# Building a binder around an exposed methionine

The most distinctive residue of this site is a methionine, M47, which sits in a loop of the target, Redox-active disulfide protein 2 (the sequence may be only one domain of it). Beside it lie the polar loop residues S48 and T49, a helix carrying I39, I42 and M43, and a lysine, K63.

Target sequence: MEIKVLGPGCANCEKMAEMAKKAVKELGIEAKIEKVSDIQEIMKYTMSTPGLVVNGRLKHSGKPLPSPEKVKELIKSEM

The binder is an 86-residue minibinder. In the starting model, its Y12, Y22, L23 and F51 all pack against M47, F50 covers P8, I39 and I42, and D43 forms a salt bridge with K63.

Starting binder sequence: SAEESAEAARKYRNDPEGSLGYLEMRIRRLERDDDDDDDDDDDEAENVLFFLRGIKKEYRDRMSPAQQRRADRLIDRIEDIIRRRR

Co-folded model of the target and the binder:
């Protein structure tokens, strides 16, 4: 499973990445979590950050941030 | 919504003029909603600035001097919004 967190590396982007890391651990799955800050790569998916991409599909973008429970659900939907 | 943001990205990622127009529309919304300030409006302003700077940097060779000046003016406008909201 590949997870991408899209954004400039702001506090909200870091918070999204931590929620994804926790969700992966709780689900007991192997996943690569990558932070993506290159605008050309981000615009392949969205024009709002922070973004959450799971297995090449955009699951969330922009504010407000999803809850930790919602992040877990979004990741689980791609299992 | 993620669907709206994804559609915008598909439509404008190879269209500097369209990207600037889309981002200007978001700036105009922020300029109209001064009475409804909250944390989401501040994050929207920072988001717009991020994309404006990124587009200016990455698409420099595909933008006319007029488009580059438009990008600079939009950056000035969003930076003013950010300053006023602090």
């Amino acid at each position: 499973m590949e997870i991408k967190v899209l954004g400039p590396g702001c506090a909200n982007c870091e918070k999204m990445a931590e929620m994804a890391k926790k969700a992966v651990k709780e689900l007991g799955i192997e996943a690569k979590i990558e932070k993506v800050s290159d605008i050309q790569e981000i615009m392949k998916y969205t024009m709002s950050t922070p973004g959450l991409v799971v297995n090449g599909r955009l699951k969330h973008s922009g504010k407000p941030l999803p809850s930790p429970e919602k992040v877990k659900e979004l990741i689980k939907s791609e299992m | 919504s993620a669907e709206e943001s994804a559609e915008a990205a598909r439509k404008y990622r190879n269209d500097p003029e369209g990207s600037l127009g889309y981002l200007e529309m978001r700036i105009r919304r922020l300029e109209r909603d001064d009475d409804d300030d909250d944390d989401d409006d501040d994050d929207e302003a920072e988001n717009v600035l991020f994309f404006l700077r990124g587009i200016k940097k990455e698409y420099r060779d595909r933008m006319s001097p007029a488009q580059q000046r438009r990008a600079d003016r939009l950056i000035d406008r969003i930076e003013d919004i950010i300053r006023r909201r602090r």

Structures and binding effects alike come from a prediction model; none was measured in a laboratory. Every edit below is in the binder, and each round is compared with the template, the best design so far.

## Round 1: L23Y and R62K

L23, on helix 2, packed on the target's M47, while R62, in a loop, only grazed Q40. Set against the template, the L23Y and R62K variant was predicted to bind indistinguishably, so the template stayed. Y23 kept its packing on M47 and added a hydrogen bond to that residue's backbone, but S5 lost its hydrogen bonds to M47 and S48. Those changes may have offset each other. K62 made no steady contact.

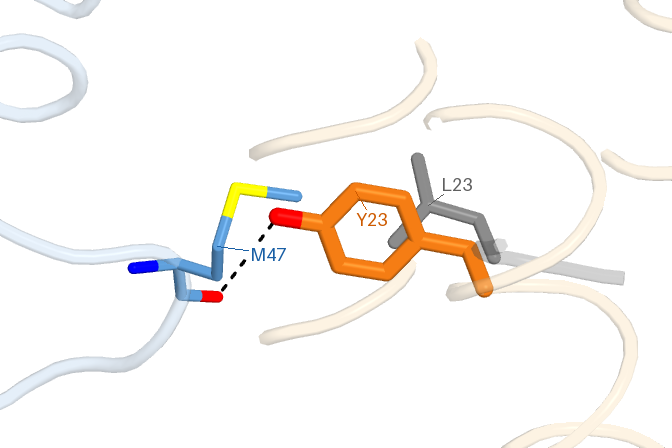
L23Y beside the target's M47, with the old side chain in gray, the new one in orange and the target in blue. Throughout, dashed lines are the polar contacts of just the one model drawn; the discussion ignores those that don't recur across predictions.

## Round 2: A2H and N47D

A2, in the N-terminal loop, packed on the target's H60. N47, on helix 3, packed on S48 and hydrogen-bonded to T49, both to its backbone and to its side chain. Introduced together, A2H and N47D were a predicted improvement for binding, and the pair entered the template. H2 reached S61 as well as H60; D47 kept both hydrogen bonds and also packed on T49. Aspartate is about the size of asparagine, which probably let it keep those bonds, but the share of each edit is unknown.

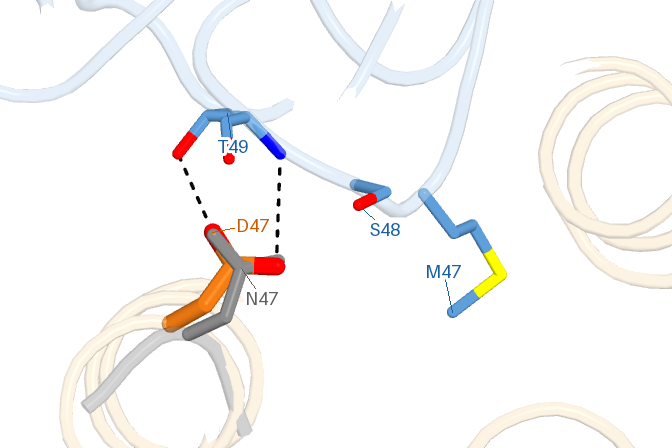
N47D with the target's M47, S48 and T49.

## Round 3: R13L and R26K

R13, in a loop, packed on the target's M43 and K44, and R26, on helix 2, hydrogen-bonded to the backbone of M47. Grafting R13L and R26K onto the template was predicted to loosen its grip on the target, so neither was kept. L13 held M43 but lost K44. K26 kept its bond and gained one to S48, yet S5 lost its backbone pairing with M47. The contacts do not show which edit did the harm.

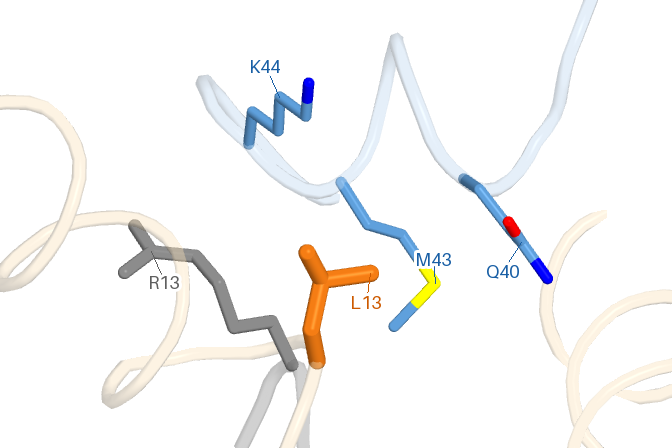
R13L with the target's Q40, M43 and K44.

## Round 4: D47E

This edit tested the new D47 alone, where it packed on the target's S48 and T49 and hydrogen-bonded to T49. Set against the template, the D47E variant was predicted to be inferior, and D47 stayed. E47 kept the hydrogen bonds but lost the packing, and F50 and F51 each lost a loop contact. The charge is the same, so the likely culprit is glutamate's extra length.

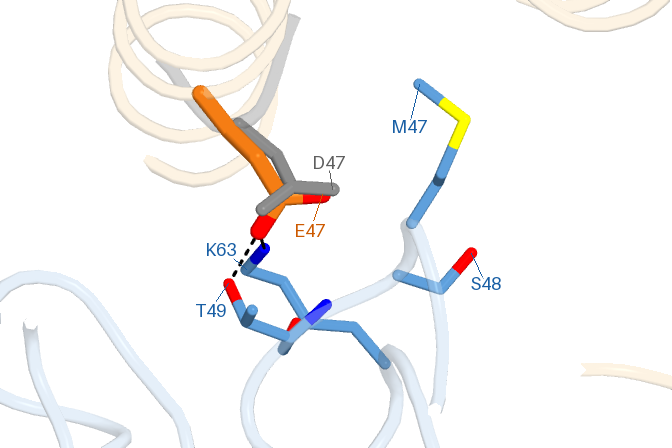
D47E with the target's M47, S48, T49 and K63.

## Round 5: S5P

S5, near the start of helix 1, paired backbone to backbone with the target's M47 and packed on S48. Introduced on its own, S5P was a predicted improvement for binding and joined the template. P5 kept the backbone bond and S48, and now packed on M47 too. Proline's larger, apolar side chain probably suits the methionine better than serine's small polar one.

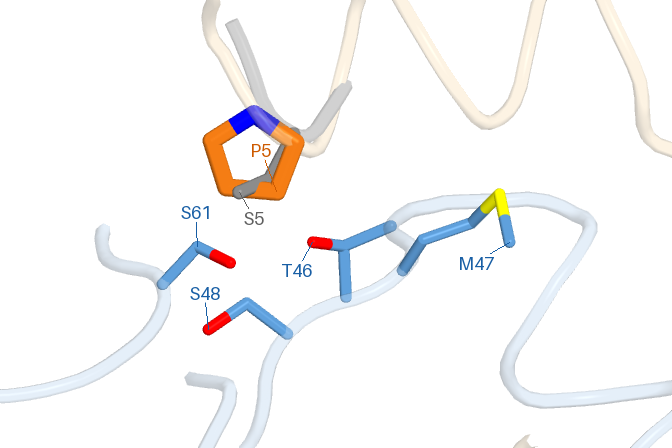
S5P with the target's T46, M47, S48 and S61.

## Round 6: A9Y and D40Y

A9, on helix 1, packed on the target's T46, and D40, on helix 3, formed a salt bridge with K63. Grafting A9Y and D40Y onto the template was predicted to loosen its grip badly, and the template was unchanged. Y9 touched M43, Y45, T46 and M47, but P5 lost all its contacts with M47 and S48. Y40 packed on K63 without the salt bridge. Tyrosine's bulk at position 9 may have pushed helix 1 out of place, though D40Y could have contributed.

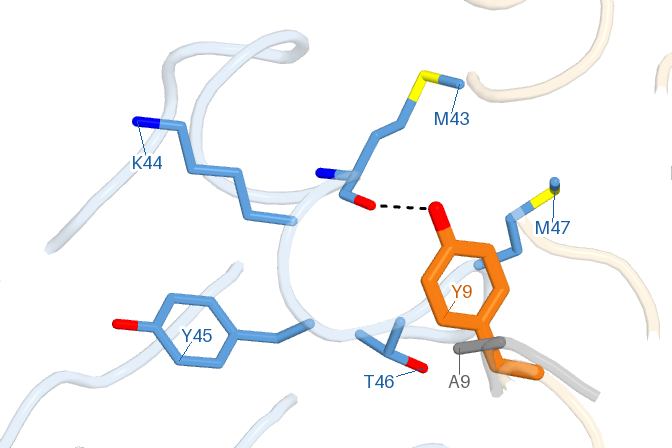
A9Y with the target's M43, K44, Y45, T46 and M47, the old binder laid onto the new pose.

## Round 7: P5S and E58D

P5 held the target's M47 and S48, as described in round 5. E58, on helix 3, packed on I39 and Q40 and hydrogen-bonded to Q40, despite sitting near the like-charged D38. Set against the template, the P5S and E58D variant was predicted to be inferior, so both original residues stayed. S5 swapped its packing for a hydrogen bond to S48, and D58 lost I39 and the bond to Q40. Aspartate's shorter side chain may explain the second loss; the two effects cannot be separated.

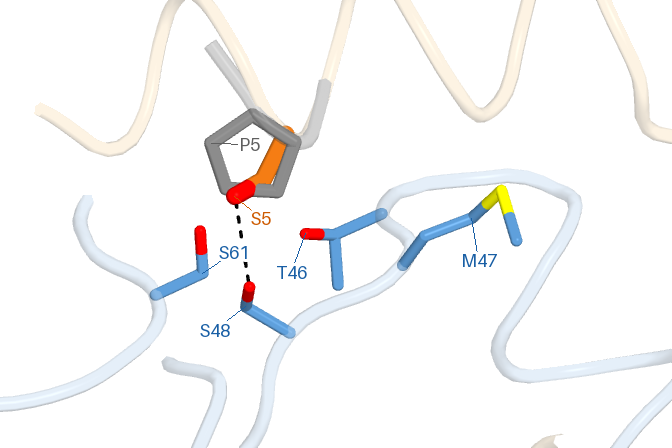
P5S with the target's T46, M47, S48 and S61.

## Round 8: R13I and D43G

R13 packed on the target's M43. D43, on helix 3, hydrogen-bonded to N12 and formed a salt bridge with K63. Introduced together, R13I and D43G were a predicted setback for binding and were not carried forward. I13 still packed on M43 and gained K44. G43 kept only a backbone hydrogen bond to K63, and D40 lost its salt bridge there. The missing negative charge is a plausible cause, but R13I was not tested alone.

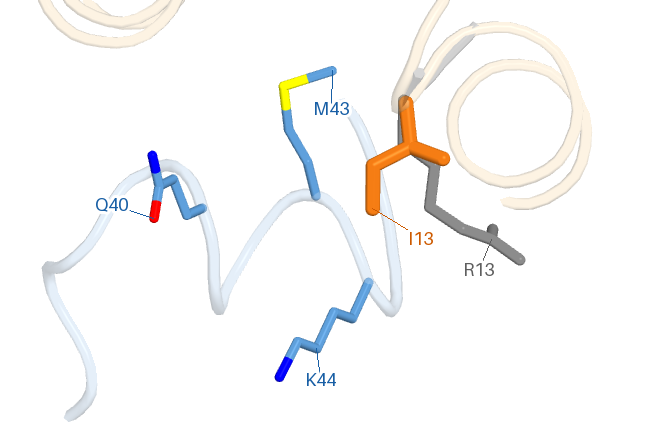
R13I with the target's Q40, M43 and K44.

## Round 9: A9Y and S19D

A9Y returned, now with S19D. A9 packed on the target's T46, and S19, on helix 2, only brushed M43 and M47. Grafting both onto the template was predicted to weaken its grip greatly, and it stayed as it was. The binder shifted on the target: Y9 and D19 both packed on M47, while P5 again lost its contacts. Tyrosine's size at position 9 is again a fair suspect, though a charged aspartate beside methionines may also be unfavorable.

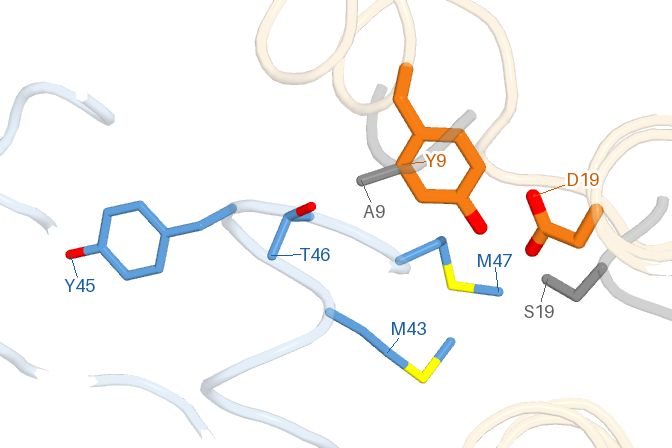
A9Y and S19D with the target's M43, Y45, T46 and M47.

## Round 10: Y22D

Y22, on helix 2, packed on the target's M47. Set against the template, the Y22D variant was predicted to be far inferior, so Y22 remained. D22 made no steady contact, and P5 lost its hold on M47 and S48. A small, charged side chain probably cannot replace an aromatic ring against methionine.

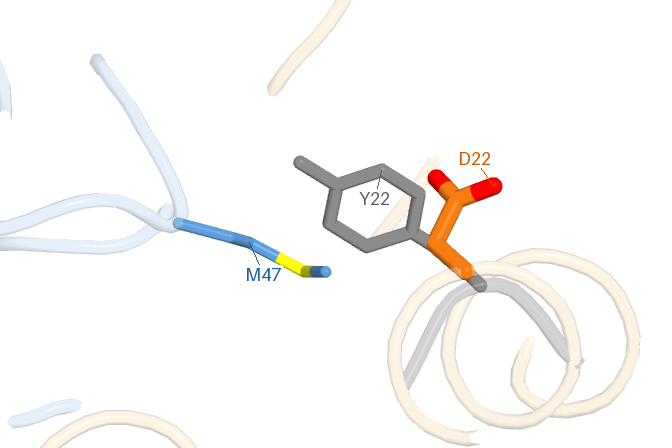
Y22D with the target's M47.

## Round 11: L23I and Y59H

L23 packed on the target's M47, and Y59, on helix 3, lightly touched Q40 and M43. Introduced together, L23I and Y59H were a predicted setback for binding, and the template kept its leucine and tyrosine. I23 barely met M47, H59 had no steady contact, and F50 lost T49. Isoleucine is as apolar as leucine, so its different shape may matter, but Y59H clouds the reading.

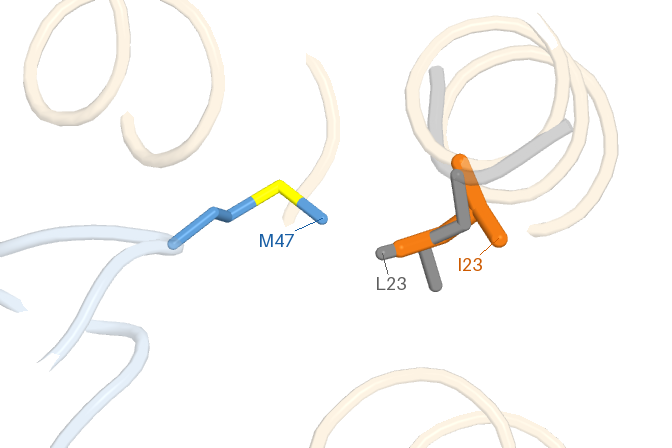
L23I with the target's M47.

## Round 12: Y12R

Y12, on helix 1, made only light contact with the target's M43 and M47 in the template. Grafting Y12R onto it was predicted to loosen its grip severely, so the tyrosine stayed. R12 had no steady contact. Neighboring R13 gained Y45, T46 and M47, but P5 lost M47 and S48. A positive charge probably suits this methionine-lined spot poorly.

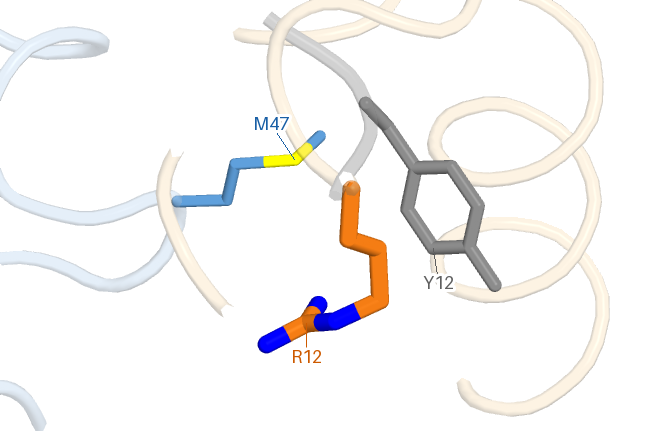
Y12R with the target's M47.

## Round 13: D43R and F51I

D43 bonded to the target's N12 and K63. F51, on helix 3, packed on I39, I42, M43, M47, S48 and T49. Set against the template, the D43R and F51I variant was predicted to be inferior, and neither edit was adopted. R43 merely grazed N12 and L65, and I51 kept only I39 and M47. Arginine's positive charge would be expected to repel K63, but the smaller side chain at 51 changed at the same time.

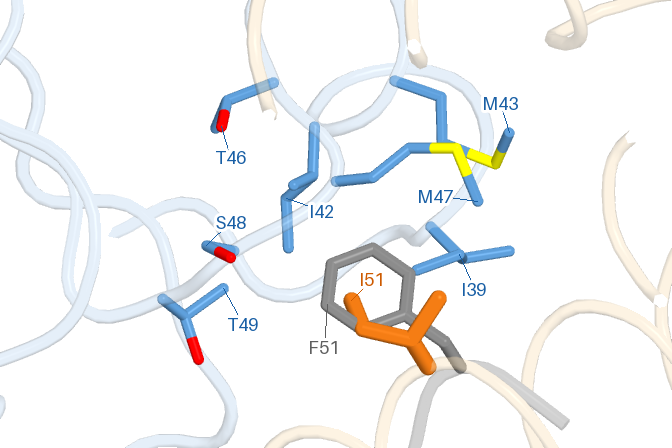
F51I with the target's I39, I42, M43, T46, M47, S48 and T49.

## Round 14: D40Y and I55V

D40 formed a salt bridge with the target's K63, and I55, also on helix 3, packed on M43. Introduced together, D40Y and I55V were a predicted setback for binding, leaving the template unchanged. Y40 packed on K63 but had no charge to pair with it, and V55 only skimmed M43 and M47. Either the lost charge or valine's smaller size could be responsible.

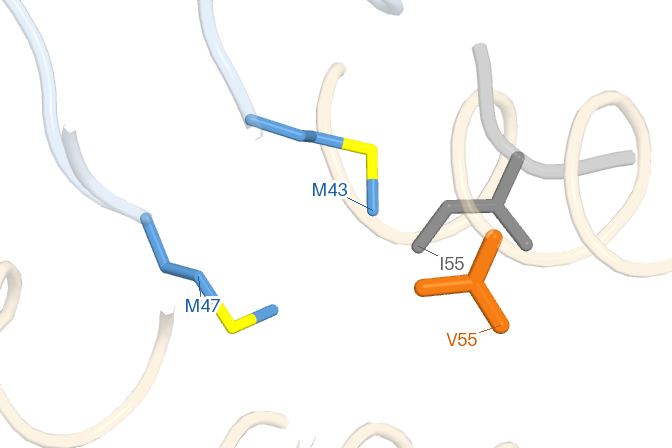
I55V with the target's M43 and M47.

## Round 15: A9L and F51S

A9 packed on the target's T46, and F51 covered the same six residues as in round 13. Grafting A9L and F51S onto the template was predicted to cost it much of its grip, and both were dropped. The model gave no reliable placement, so there are no new contacts to interpret. Swapping a large aromatic side chain for a small polar one is a likely contributor, with A9L a second possible cause.

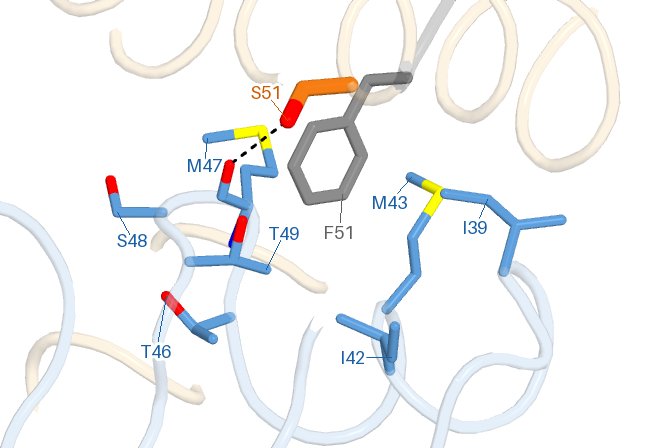
F51S with the target's I39, I42, M43, T46, M47, S48 and T49.

## Round 16: S19M and F51L

S19 only brushed the target's M43 and M47, while F51 still spanned its six residues. Set against the template, the S19M and F51L variant was predicted to be superior and became the new template. M19 packed on both methionines. L51 kept only M47, but F50 gained G7 and S37. Methionine's long apolar side chain probably suits M43 and M47, though the pair's gain cannot be divided.

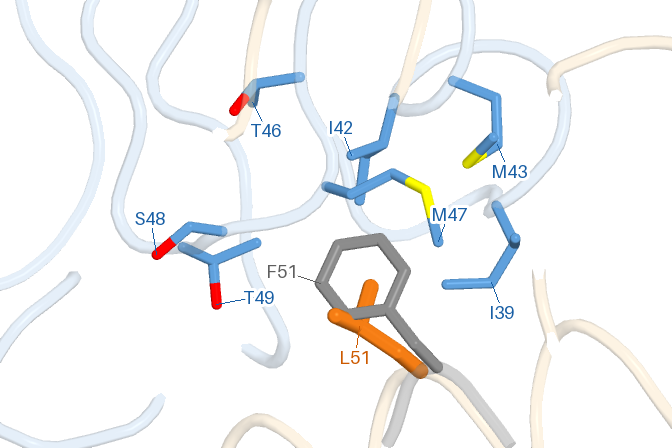
F51L with the target's I39, I42, M43, T46, M47, S48 and T49.

## Round 17: F50W

F50, on helix 3, packed on the target's G7, P8, S37, I39, I42 and T49. Introduced alone, F50W was a predicted setback for binding, and F50 stayed. W50 lost S37 and T49, and L51 lost M47, although H2 gained contacts with L58 and K59. Tryptophan is probably too large for this pocket.

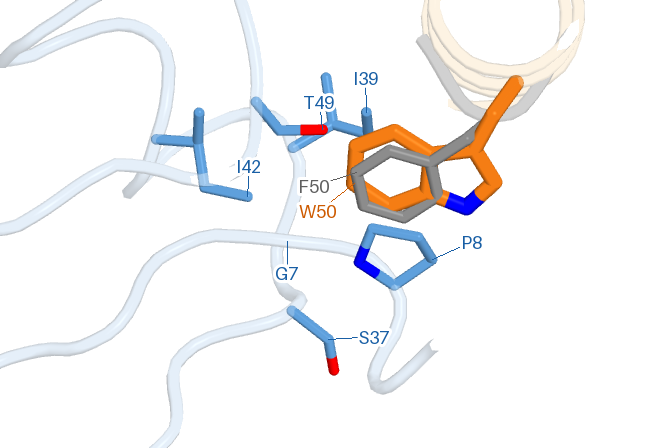
F50W with the target's G7, P8, S37, I39, I42 and T49.

## The final design

The best design is therefore the round 16 template, carrying A2H, S5P, S19M, N47D and F51L. It is predicted to bind far better than the starting binder, with a confidently modelled interface.

Final binder sequence: SHEEPAEAARKYRNDPEGMLGYLEMRIRRLERDDDDDDDDDDDEAEDVLFLLRGIKKEYRDRMSPAQQRRADRLIDRIEDIIRRRR

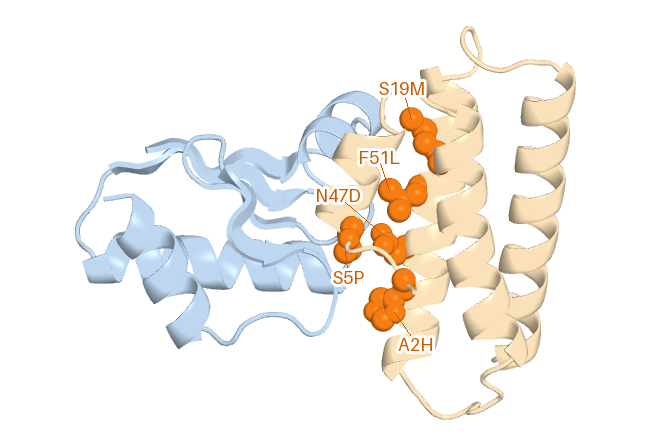
The whole final complex, target in pale blue and binder in pale orange, with the side chains that differ from the start shown as orange spheres.

## What this target wants from a binder

The predictions favor surrounding the target's M47 with apolar and aromatic side chains. Y22 and Y12 are the clearest cases, since a charged replacement at either was costly on its own. Proline at 5 is favored over serine, and its contacts vanished in several of the worst variants. Leucine or tyrosine seems acceptable at 23. Methionine at 19 and leucine at 51 are favored as a pair.

Position 50 wants phenylalanine over the apolar patch around P8, I39 and I42, not the larger tryptophan. Position 47 wants a short acid beside S48 and T49; glutamate was predicted to be worse. Near K63, the acids D40 and D43 look worth keeping, although every test of them came with another edit.

What to avoid, on these predictions, is charge at 12 or 22 and, more tentatively, a larger side chain at 9, where tyrosine and leucine appeared only in poor variants that also carried other edits. R13 is best left alone for now, because both of its apolar replacements were tested only in pairs. A new contact is not enough by itself: several variants gained some while losing the hold of helix 1 on M47.